The target is a DUF4426 domain-containing protein from Nitrospirillum, or possibly one domain of it: MRRFERGLAAAALAVAALMPPAKAAESLTALSFLVGERVADSAPGGRPNQGGTSEIRPDLNGSLLVRRDRTHMAEGGDLDMLMTMYEEGGRLRADFFDTAGHVIHYHVTELAPGRRVQFTSDPAPAGPTFRLTYEGLAGGRLAVRFEIAPPGPQPSFTLFTEGTLSPAP

The starting design is a minibinder of 86 residues: MKYPKVKVNRKAILDSIKEAAEGPDFADMSDEELEELADAFIEAVEEYGVLGNSDKPNPENVQAFFKYFKDNKDDPIAFEPPLVPF

Predicted starting complex, target first:
């Protein structure tokens, strides 16, 4: 009798404790600062980034944010990237695809609504981990950082590249 | 795609690889095949700068990445980072 009562109370507590406040913490509205059409600020390295564009828009009546980026390569080929950002199971998710054939499934590891988001790739048993960070800057600009960690027991993220994006004229 | 190469401790990486080579994951390879794979792995690490860029890289991370490299060496994008920034 008492175990049944404690079981019910534990289940109710577990639901409240295990269910993050999805509407408050991980909502697509927290990512609204990403929305816009932007150009890469003069990438001094040029290669591999010779300038590019980034477009992030709502789609499917606001159920989805879609990022479409393009980077021009010196060889004349275009590299296109698509990322979907969405809510699933009370969490923010993102799926990234590029023309080279990379597929990255992200979850959020850091969120300051309206100011900063960090996506970290889901665990892969043998592969590297990717981490993508957007931070809002003055004037509707974004700072972007992309980091990679090798596989293994102690992740050690190394900055692969970073840059800023400014609103398109 | 080409990025500035990074300085790596080649000896420490090779020592970690030799330890892994005694295990079952590389039992199907001759010593010559292992040496060729290790040289290719170190070149890739130097190009991408994403593994153990200190004088004392973590041996378990080196060994895990070397295994990943072996298992995926025929996939041209498996060791190539996605393109950024945007």
């Amino acid at each position: 009798m008492r175990r049944f009562e404690r079981g019910l109370a534990a289940a109710a507590l577990a639901v409240a404790a295990l269910m993050p406040p999805a509407k408050a913490a991980e909502s697509l509205t927290a990512l609204s600062f990403l929305v816009g059409e932007r150009v890469a600020d003069s990438a001094p390295g040029g290669r591999p980034n010779q300038g590019g564009t980034s477009e992030i828009r709502p789609d499917l009546n606001g159920s989805l944010l879609v990022r479409r980026d393009r980077t021009h390569m010196a060889e004349g080929g275009d590299l296109d990237m698509l990322m979907t950002m969405y809510e699933e199971g009370g969490r923010l998710r993102a799926d990234f695809f590029d023309t080279a054939g990379h597929v990255i499934h992200y979850h959020v590891t850091e969120l300051a609504p309206g100011r900063r988001v960090q996506f970290t790739s889901d665990p892969a048993p043998a592969g590297p981990t990717f981490r993508l960070t957007y931070e809002g800057l003055a004037g509707g600009r974004l700072a972007v950082r992309f980091e990679i960690a090798p596989p293994g027991p102690q992740p050690s993220f190394t900055l692969f590249t970073e840059g800023t994006l400014s609103p398109a004229p | 795609m080409k990025y500035p190469k990074v300085k790596v401790n080649r000896k420490a990486i090779l020592d970690s690889i030799k330890e892994a080579a005694e295990g079952p994951d590389f039992a199907d390879m001759s010593d010559e095949e292992l040496e060729e794979l290790a040289d290719a792995f170190i070149e890739a690490v130097e190009e991408y700068g994403v593994l153990g860029n200190s004088d004392k890289p973590n041996p378990e991370n080196v060994q895990a990445f070397f295994k990943y490299f072996k298992d995926n060496k025929d996939d041209p994008i498996a060791f190539e980072p996605p393109l950024v920034p945007f």

The site consists of target strands rich in hydrophobic residues, including Ile104, Phe130, Phe146, Ile148 and Phe160, bordered by loops carrying Pro128, Pro150 and Pro151. The binder lays its C-terminal loop across the strands and its third helix against those loops. All structures and binding effects described here are inferred by computation rather than measured. Each design is compared with its parent sequence, the best one so far.

## Design 1: positions 1, 51 and 82

Binder Met1 grazes target Pro48, Leu51 rests on target Pro150, and Pro82 nestles among target Phe96, His102, Ile104, Phe130 and Phe146. What do the loop mutations Met1Ile, Leu51Val and Pro82Ser do?

The design ranks far worse and has no reliable pose. Putting polar serine in a largely hydrophobic pocket is the likeliest cause, though the other mutations may contribute.

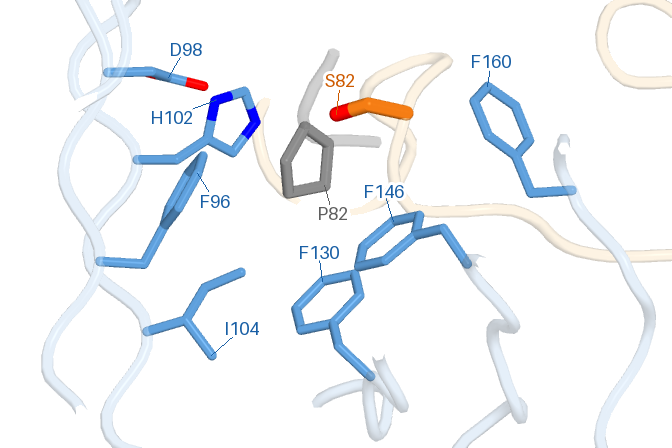
Pro82Ser near target Phe96, Ile104, Phe130 and Phe146, with the old side chain gray, the new one orange and target residues blue. These views use one predicted model apiece and draw its polar contacts as dashes; only those that persist from model to model count as bonds in the text.

## Design 2: positions 61 and 81

Asn61, in the binder's third helix, hydrogen-bonds to the backbone of target Gln154, while loop residue Pro81 lies on target Phe160. How do Asn61Asp and Pro81Trp fare?

They are predicted to be tolerated, with about the same rank, so the parent sequence stays. Asp61 meets target Pro150 and hydrogen-bonds to Ser156, and Trp81 spans target Pro128, Phe130, Ile148 and Phe160. However, the pose shifts and binder Tyr3, Val50 and Leu51 lose contacts, which may cancel the gains.

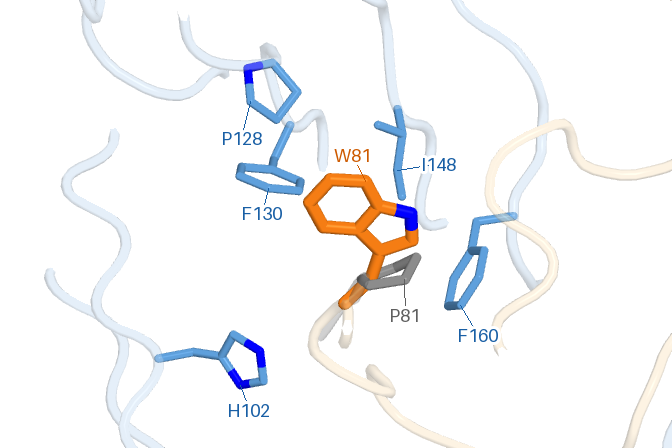
Pro81Trp with target Pro128, Phe130, Ile148 and Phe160.

## Design 3: position 3

Tyr3, in the binder's N-terminal loop, leans on target Phe160. What happens when Tyr3Lys trades its ring for a charged chain?

The rank is essentially unchanged, and the mutation is not kept. Lys3 still lies against target Phe160 and adds a hydrogen bond to the Leu159 backbone. Its long hydrocarbon stem probably stands in for the ring.

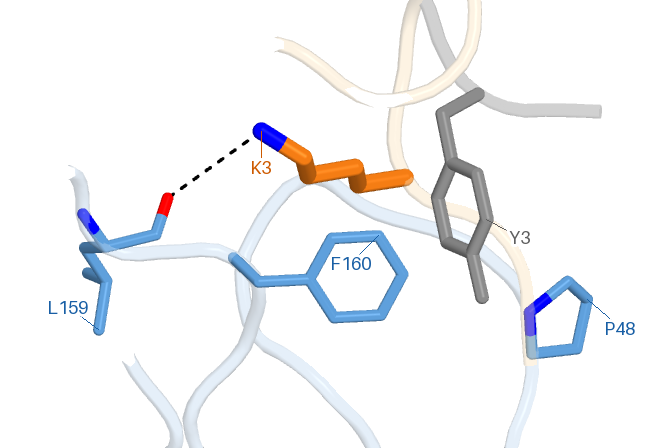
Tyr3Lys beside target Pro48, Leu159 and Phe160.

## Design 4: positions 58 and 61

Binder loop residue Asn58 brushes target Gln154, whose backbone hydrogen-bonds to binder Asn61. What follows from Asn58Leu with Asn61Asp?

This design ranks worse and cannot be placed with confidence. Asp61 is tolerated in design 2, so either leucine is unsuitable at position 58 or Trp81 masks a cost of aspartate in that earlier design.

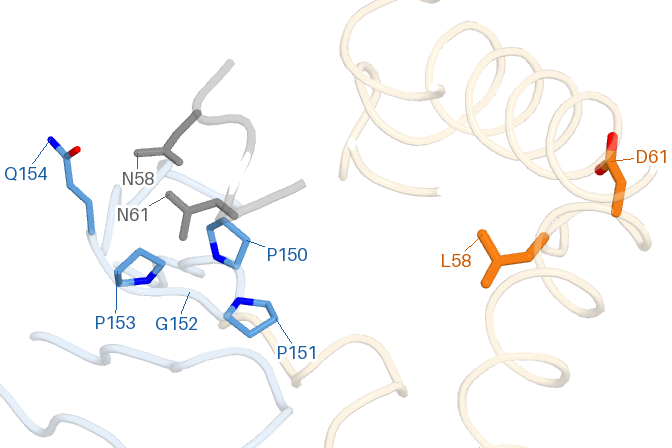
Asn61Asp and Asn58Leu by the target loop from Pro150 to Gln154.

## Design 5: positions 3, 53 and 86

In the binder's loops, Tyr3 contacts target Phe160, Asn53 skims target Thr158, and Phe86 sits on target Val144 and Leu165. Where do Tyr3Phe, Asn53Trp and Phe86Leu leave the design?

It ranks about level with the parent sequence, which is retained. Phe3 keeps the Phe160 contact, Trp53 finds no lasting partner, and Leu86 touches target Val144, Thr161, Glu162 and Gly163. Binder Val50 leaves target Ile148. The conservative changes at 3 and 86 seem to preserve enough hydrophobic packing.

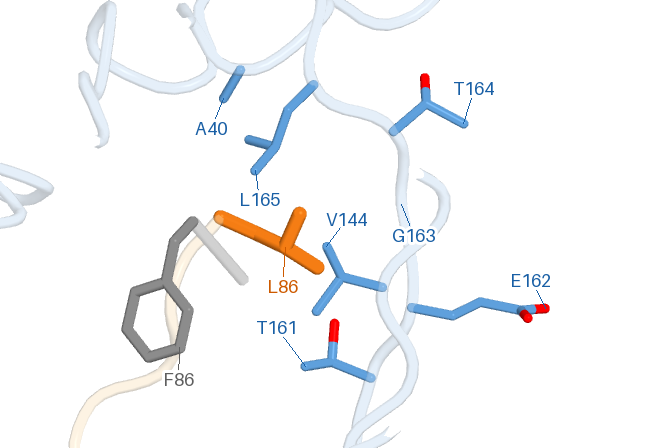
Phe86Leu with target Val144 and Thr161 through Leu165.

## Design 6: positions 3, 48 and 77

Binder Tyr3 lies on target Phe160, which Tyr48 in the second helix only just reaches. Loop residue Ile77 covers target Ala100, Gly101 and His102. What is the effect of Tyr3Ile, Tyr48Val and Ile77Ala?

The combination is predicted to be damaging, and no dependable pose emerges. All three side chains shrink, perhaps weakening the interface or the binder's own packing, but their effects cannot be separated.

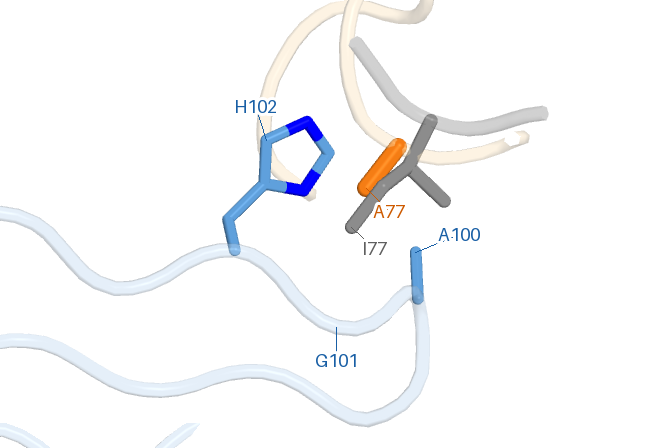
Ile77Ala next to target Ala100, Gly101 and His102.

## Design 7: positions 10, 39 and 52

Binder Arg10 in the first helix, Asp39 in the second and Gly52 in a loop all lack a persistent target contact. What comes of Arg10Lys, Asp39Glu and Gly52Tyr?

The design ranks better and becomes the parent sequence. Lys10 and Glu39 remain off the interface, and Tyr52 merely grazes target Pro150. Elsewhere, binder Met1, Tyr3 and Tyr68 gain contacts with target Phe160, Ile148 and Pro151, respectively, while binder Val50 loses Ile148. The mutated residues' own contacts do not explain the gain, which may be indirect.

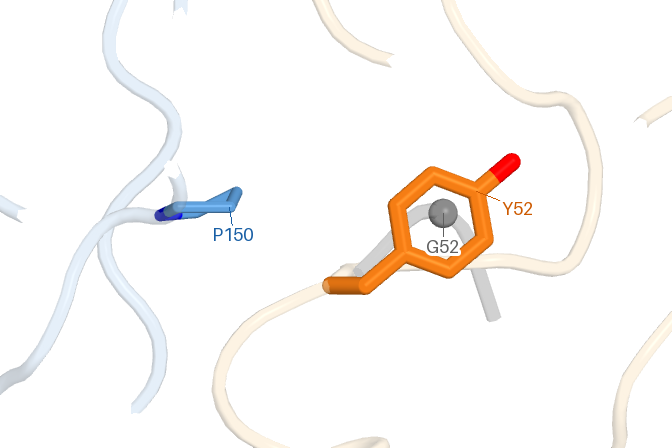
Gly52Tyr near target Pro150.

## Design 8: positions 53, 65 and 80

Binder Asn53 now hydrogen-bonds to target Ser156, and Phe65 in the third helix rests on target Pro151. Loop residue Glu80 lies against target His102 and bonds to it through its own backbone. How do Asn53Val, Phe65Ile and Glu80Asn compare?

Together they rank worse. Val53 loses the hydrogen bond, Ile65 touches target Pro150 and Pro151, and Asn80 keeps only the backbone bond. Binder Val50 also replaces Tyr3 on target Ile148. The missing bond, the reduced packing on His102 or the loss of the ring could each be responsible.

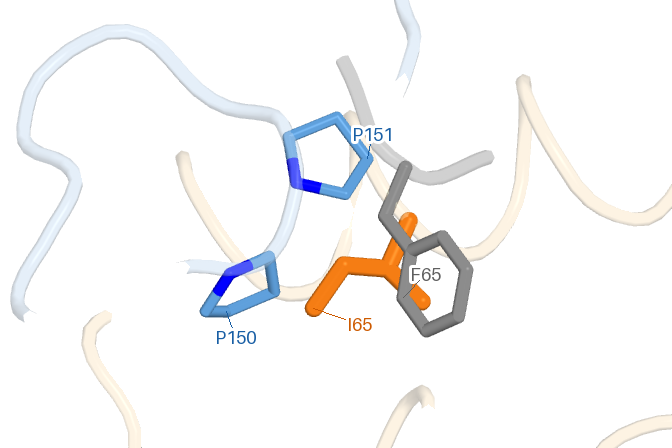
Phe65Ile beside target Pro150 and Pro151.

## Design 9: positions 4, 51 and 61

Binder loop residue Pro4 contacts target Phe160, and Leu51 lightly touches target Pro128 and Ile148 through Pro150. Asn61 meets target Gly152 and Gln154, bonding to the latter's backbone. What do Pro4Val, Leu51Ser and Asn61Arg bring?

They are predicted to be severely damaging, leaving the binder's placement uncertain. A looser loop at 4, lost hydrophobicity at 51 and crowding by arginine at 61 are all plausible causes.

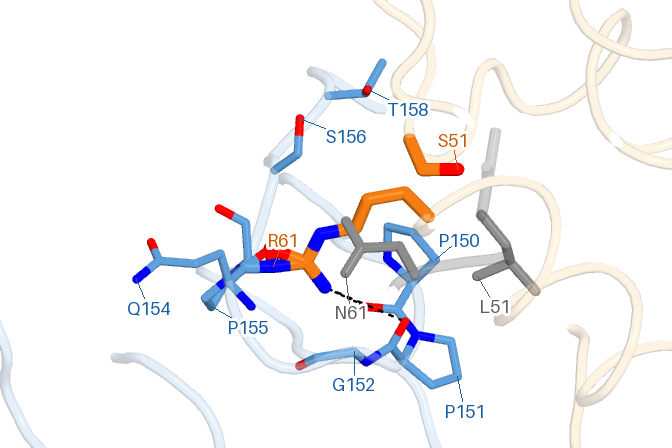
Asn61Arg and Leu51Ser near target Pro150, Gln154, Ser156 and Thr158.

## Design 10: position 65

Binder Phe65 sits against target Pro151. What happens when Phe65Trp enlarges its ring system?

The mutation is predicted to be advantageous and is carried forward. The pose shifts, and Trp65 covers target Pro128, Ile148, Ala149 and Pro150. Binder Asn61 gains target Pro150 and hydrogen bonds to Ser156, while binder Met1, Tyr3 and Asn58 give up contacts. Aromatic faces pair well with proline rings, and the broad indole probably fills this nonpolar patch more completely.

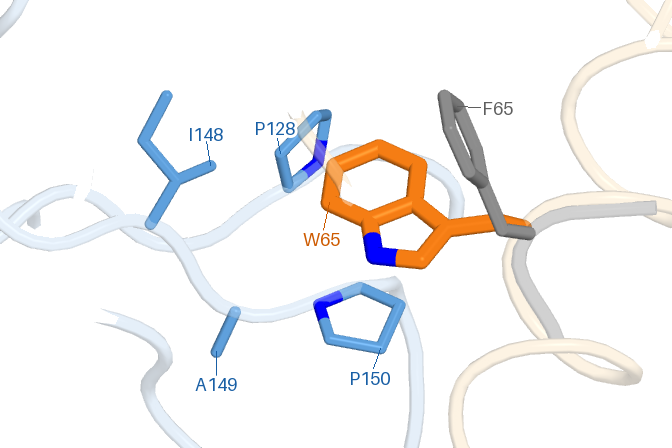
Phe65Trp with target Pro128, Ile148, Ala149 and Pro150.

## Design 11: positions 65 and 80

Binder Trp65 spans target Pro128 and Ile148 through Pro150, while Glu80 has both packing and a backbone bond with target His102. How does the design respond to Trp65Leu and Glu80Tyr?

Its rank falls sharply, with no trustworthy pose. Leucine probably cannot cover the patch as tryptophan does. Yet position 80 changes too, as in design 8, so it may share the blame.

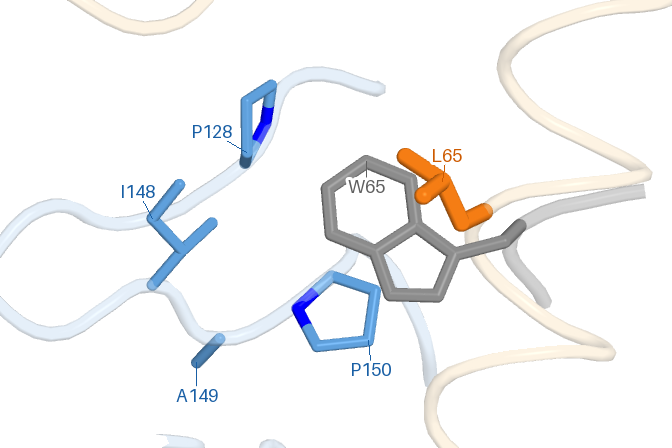
Trp65Leu with target Pro128, Ile148, Ala149 and Pro150.

## Design 12: positions 82 and 85

In the binder's C-terminal loop, Pro82 occupies the pocket of target Phe96, His102, Ile104, Phe130 and Phe146, and Pro85 touches target Asp69 and Met81. What results from Pro82Phe and Pro85Asp?

The pair ranks worse. Phe82 stays in the pocket but loses Phe96, and Asp85 turns to target Gly52 and Thr71, hydrogen-bonding to the latter. Binder Leu83 loses its packing and backbone bond with target Asp98, and Asn61 loses a bond to target Ser156. Proline restricts the backbone, so one or both may hold this loop in a fitting shape.

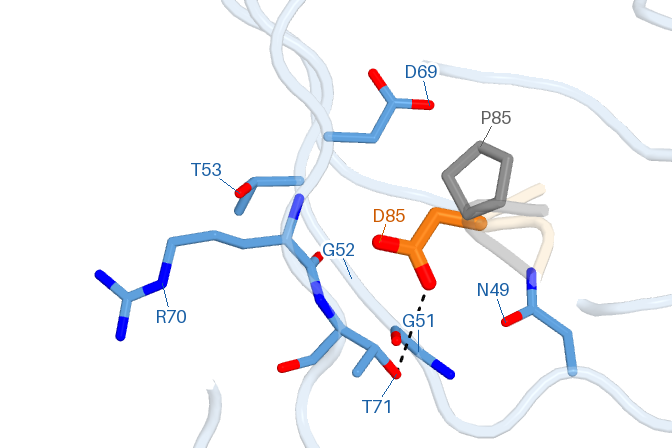
Pro85Asp near target Gly52, Asp69 and Thr71.

## Design 13: positions 48 and 64

Binder Tyr48 makes glancing contact with target Phe160, and Ala64 in the third helix lies against target Pro150. What do Tyr48Leu and Ala64Tyr change?

The design ranks far worse, and its pose is unresolved. Tyrosine may be too bulky at 64. Alternatively, Tyr48 may support the binder's fold, which would also fit design 6.

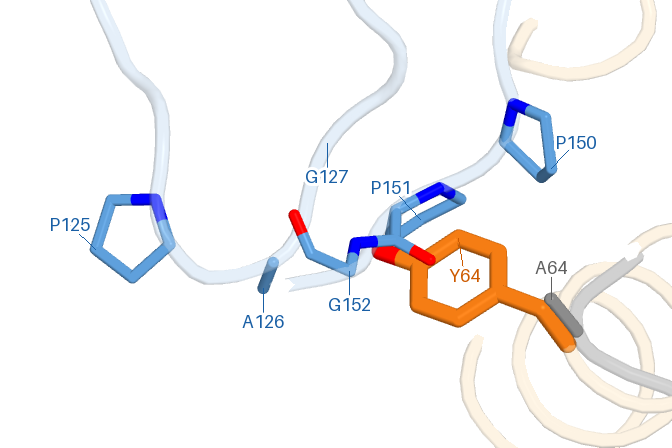
Ala64Tyr near target Pro125 through Gly127 and Pro150 through Gly152.

## Design 14: positions 52 and 77

The binder's loop residues Tyr52 and Ile77 now touch target Thr158 and Gly101, respectively. Where do Tyr52Gly and Ile77Lys take the design?

It ranks better and becomes the parent sequence. The restored Gly52 only skims target Thr158 and Leu159, while Lys77 hydrogen-bonds to the backbone of target Ala100. Lysine's long, amine-tipped chain suits an exposed backbone carbonyl, though glycine's flexibility could also help. Tyr52 is evidently dispensable in this setting.

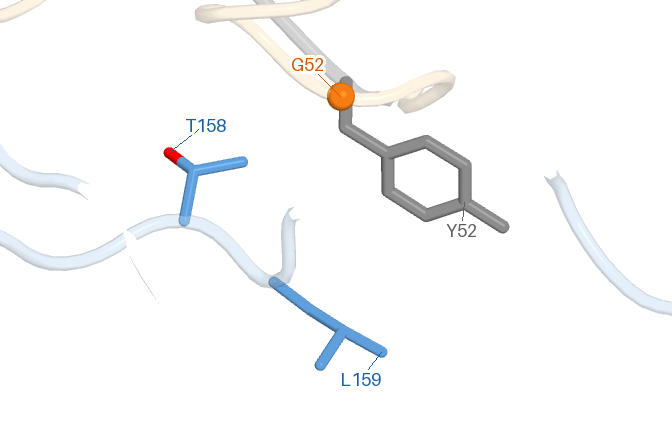
Tyr52Gly beside target Thr158 and Leu159.

## Design 15: position 68

Tyr68, in the binder's third helix, bridges target Pro128 and Pro151. What does Tyr68Gln do?

This single mutation is predicted to be highly damaging and is discarded. Gln68 retains Pro151 but loses Pro128, and binder Met1 leaves target Thr71. A flat aromatic ring probably joins the two target loops in a way that a flexible amide cannot.

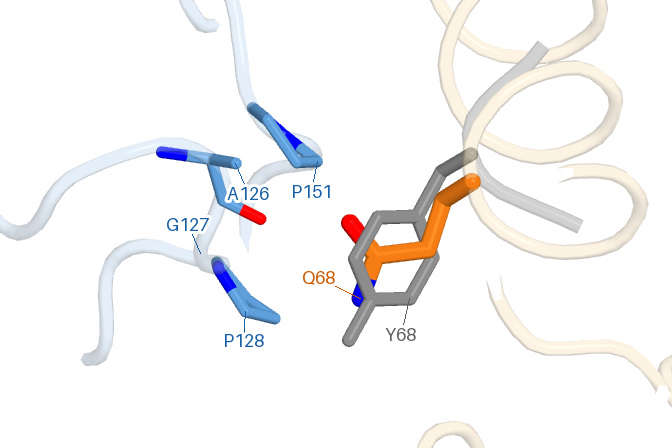
Tyr68Gln with target Ala126, Gly127, Pro128 and Pro151.

## What the predictions favor

Design 14 is the best overall: MKYPKVKVNKKAILDSIKEAAEGPDFADMSDEELEELAEAFIEAVEEYGVLGNSDKPNPENVQAWFKYFKDNKDDPKAFEPPLVPF

It carries Arg10Lys, Asp39Glu, Phe65Trp and Ile77Lys, ranks far better than the start, and has a confidently predicted interface.

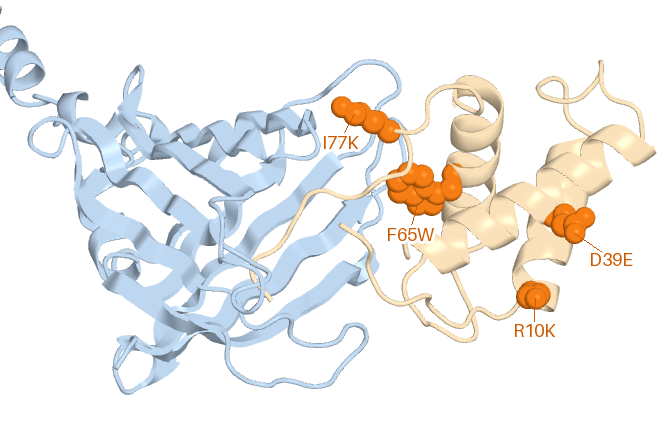
The final complex, with the target pale blue, the binder pale orange and side chains that differ from the start as orange spheres.

Against the target's proline-rich loops, the predictions favor large aromatic side chains at binder positions 65 and 68. Single mutations support both, with tryptophan preferred to phenylalanine at 65 and tyrosine to glutamine at 68. Beside them, the best design keeps small Ala64 on target Pro150 and compact, polar Asn61 bonded to target Ser156.

Across the strands, they favor a proline-rich, hydrophobic binder tail from Pro81 to Phe86, with Pro82 in the pocket around target Ile104, Phe130 and Phe146. The backbones of binder Glu80, Leu83 and Phe86 bond to target His102, Asp98 and Gln50, respectively, and binder Lys77 reaches the backbone of target Ala100. There is some freedom at binder position 3, which accepts lysine or phenylalanine, and at 81 and 86, where tryptophan and leucine are tolerated alongside other mutations.

The clearest thing to avoid is losing the ring at 68. Less certainly, because the mutations come in groups, the predictions disfavor aliphatic residues at 65, bulk at 61 or 64, and replacing Tyr48, Leu51, Glu80, Pro82 or Pro85.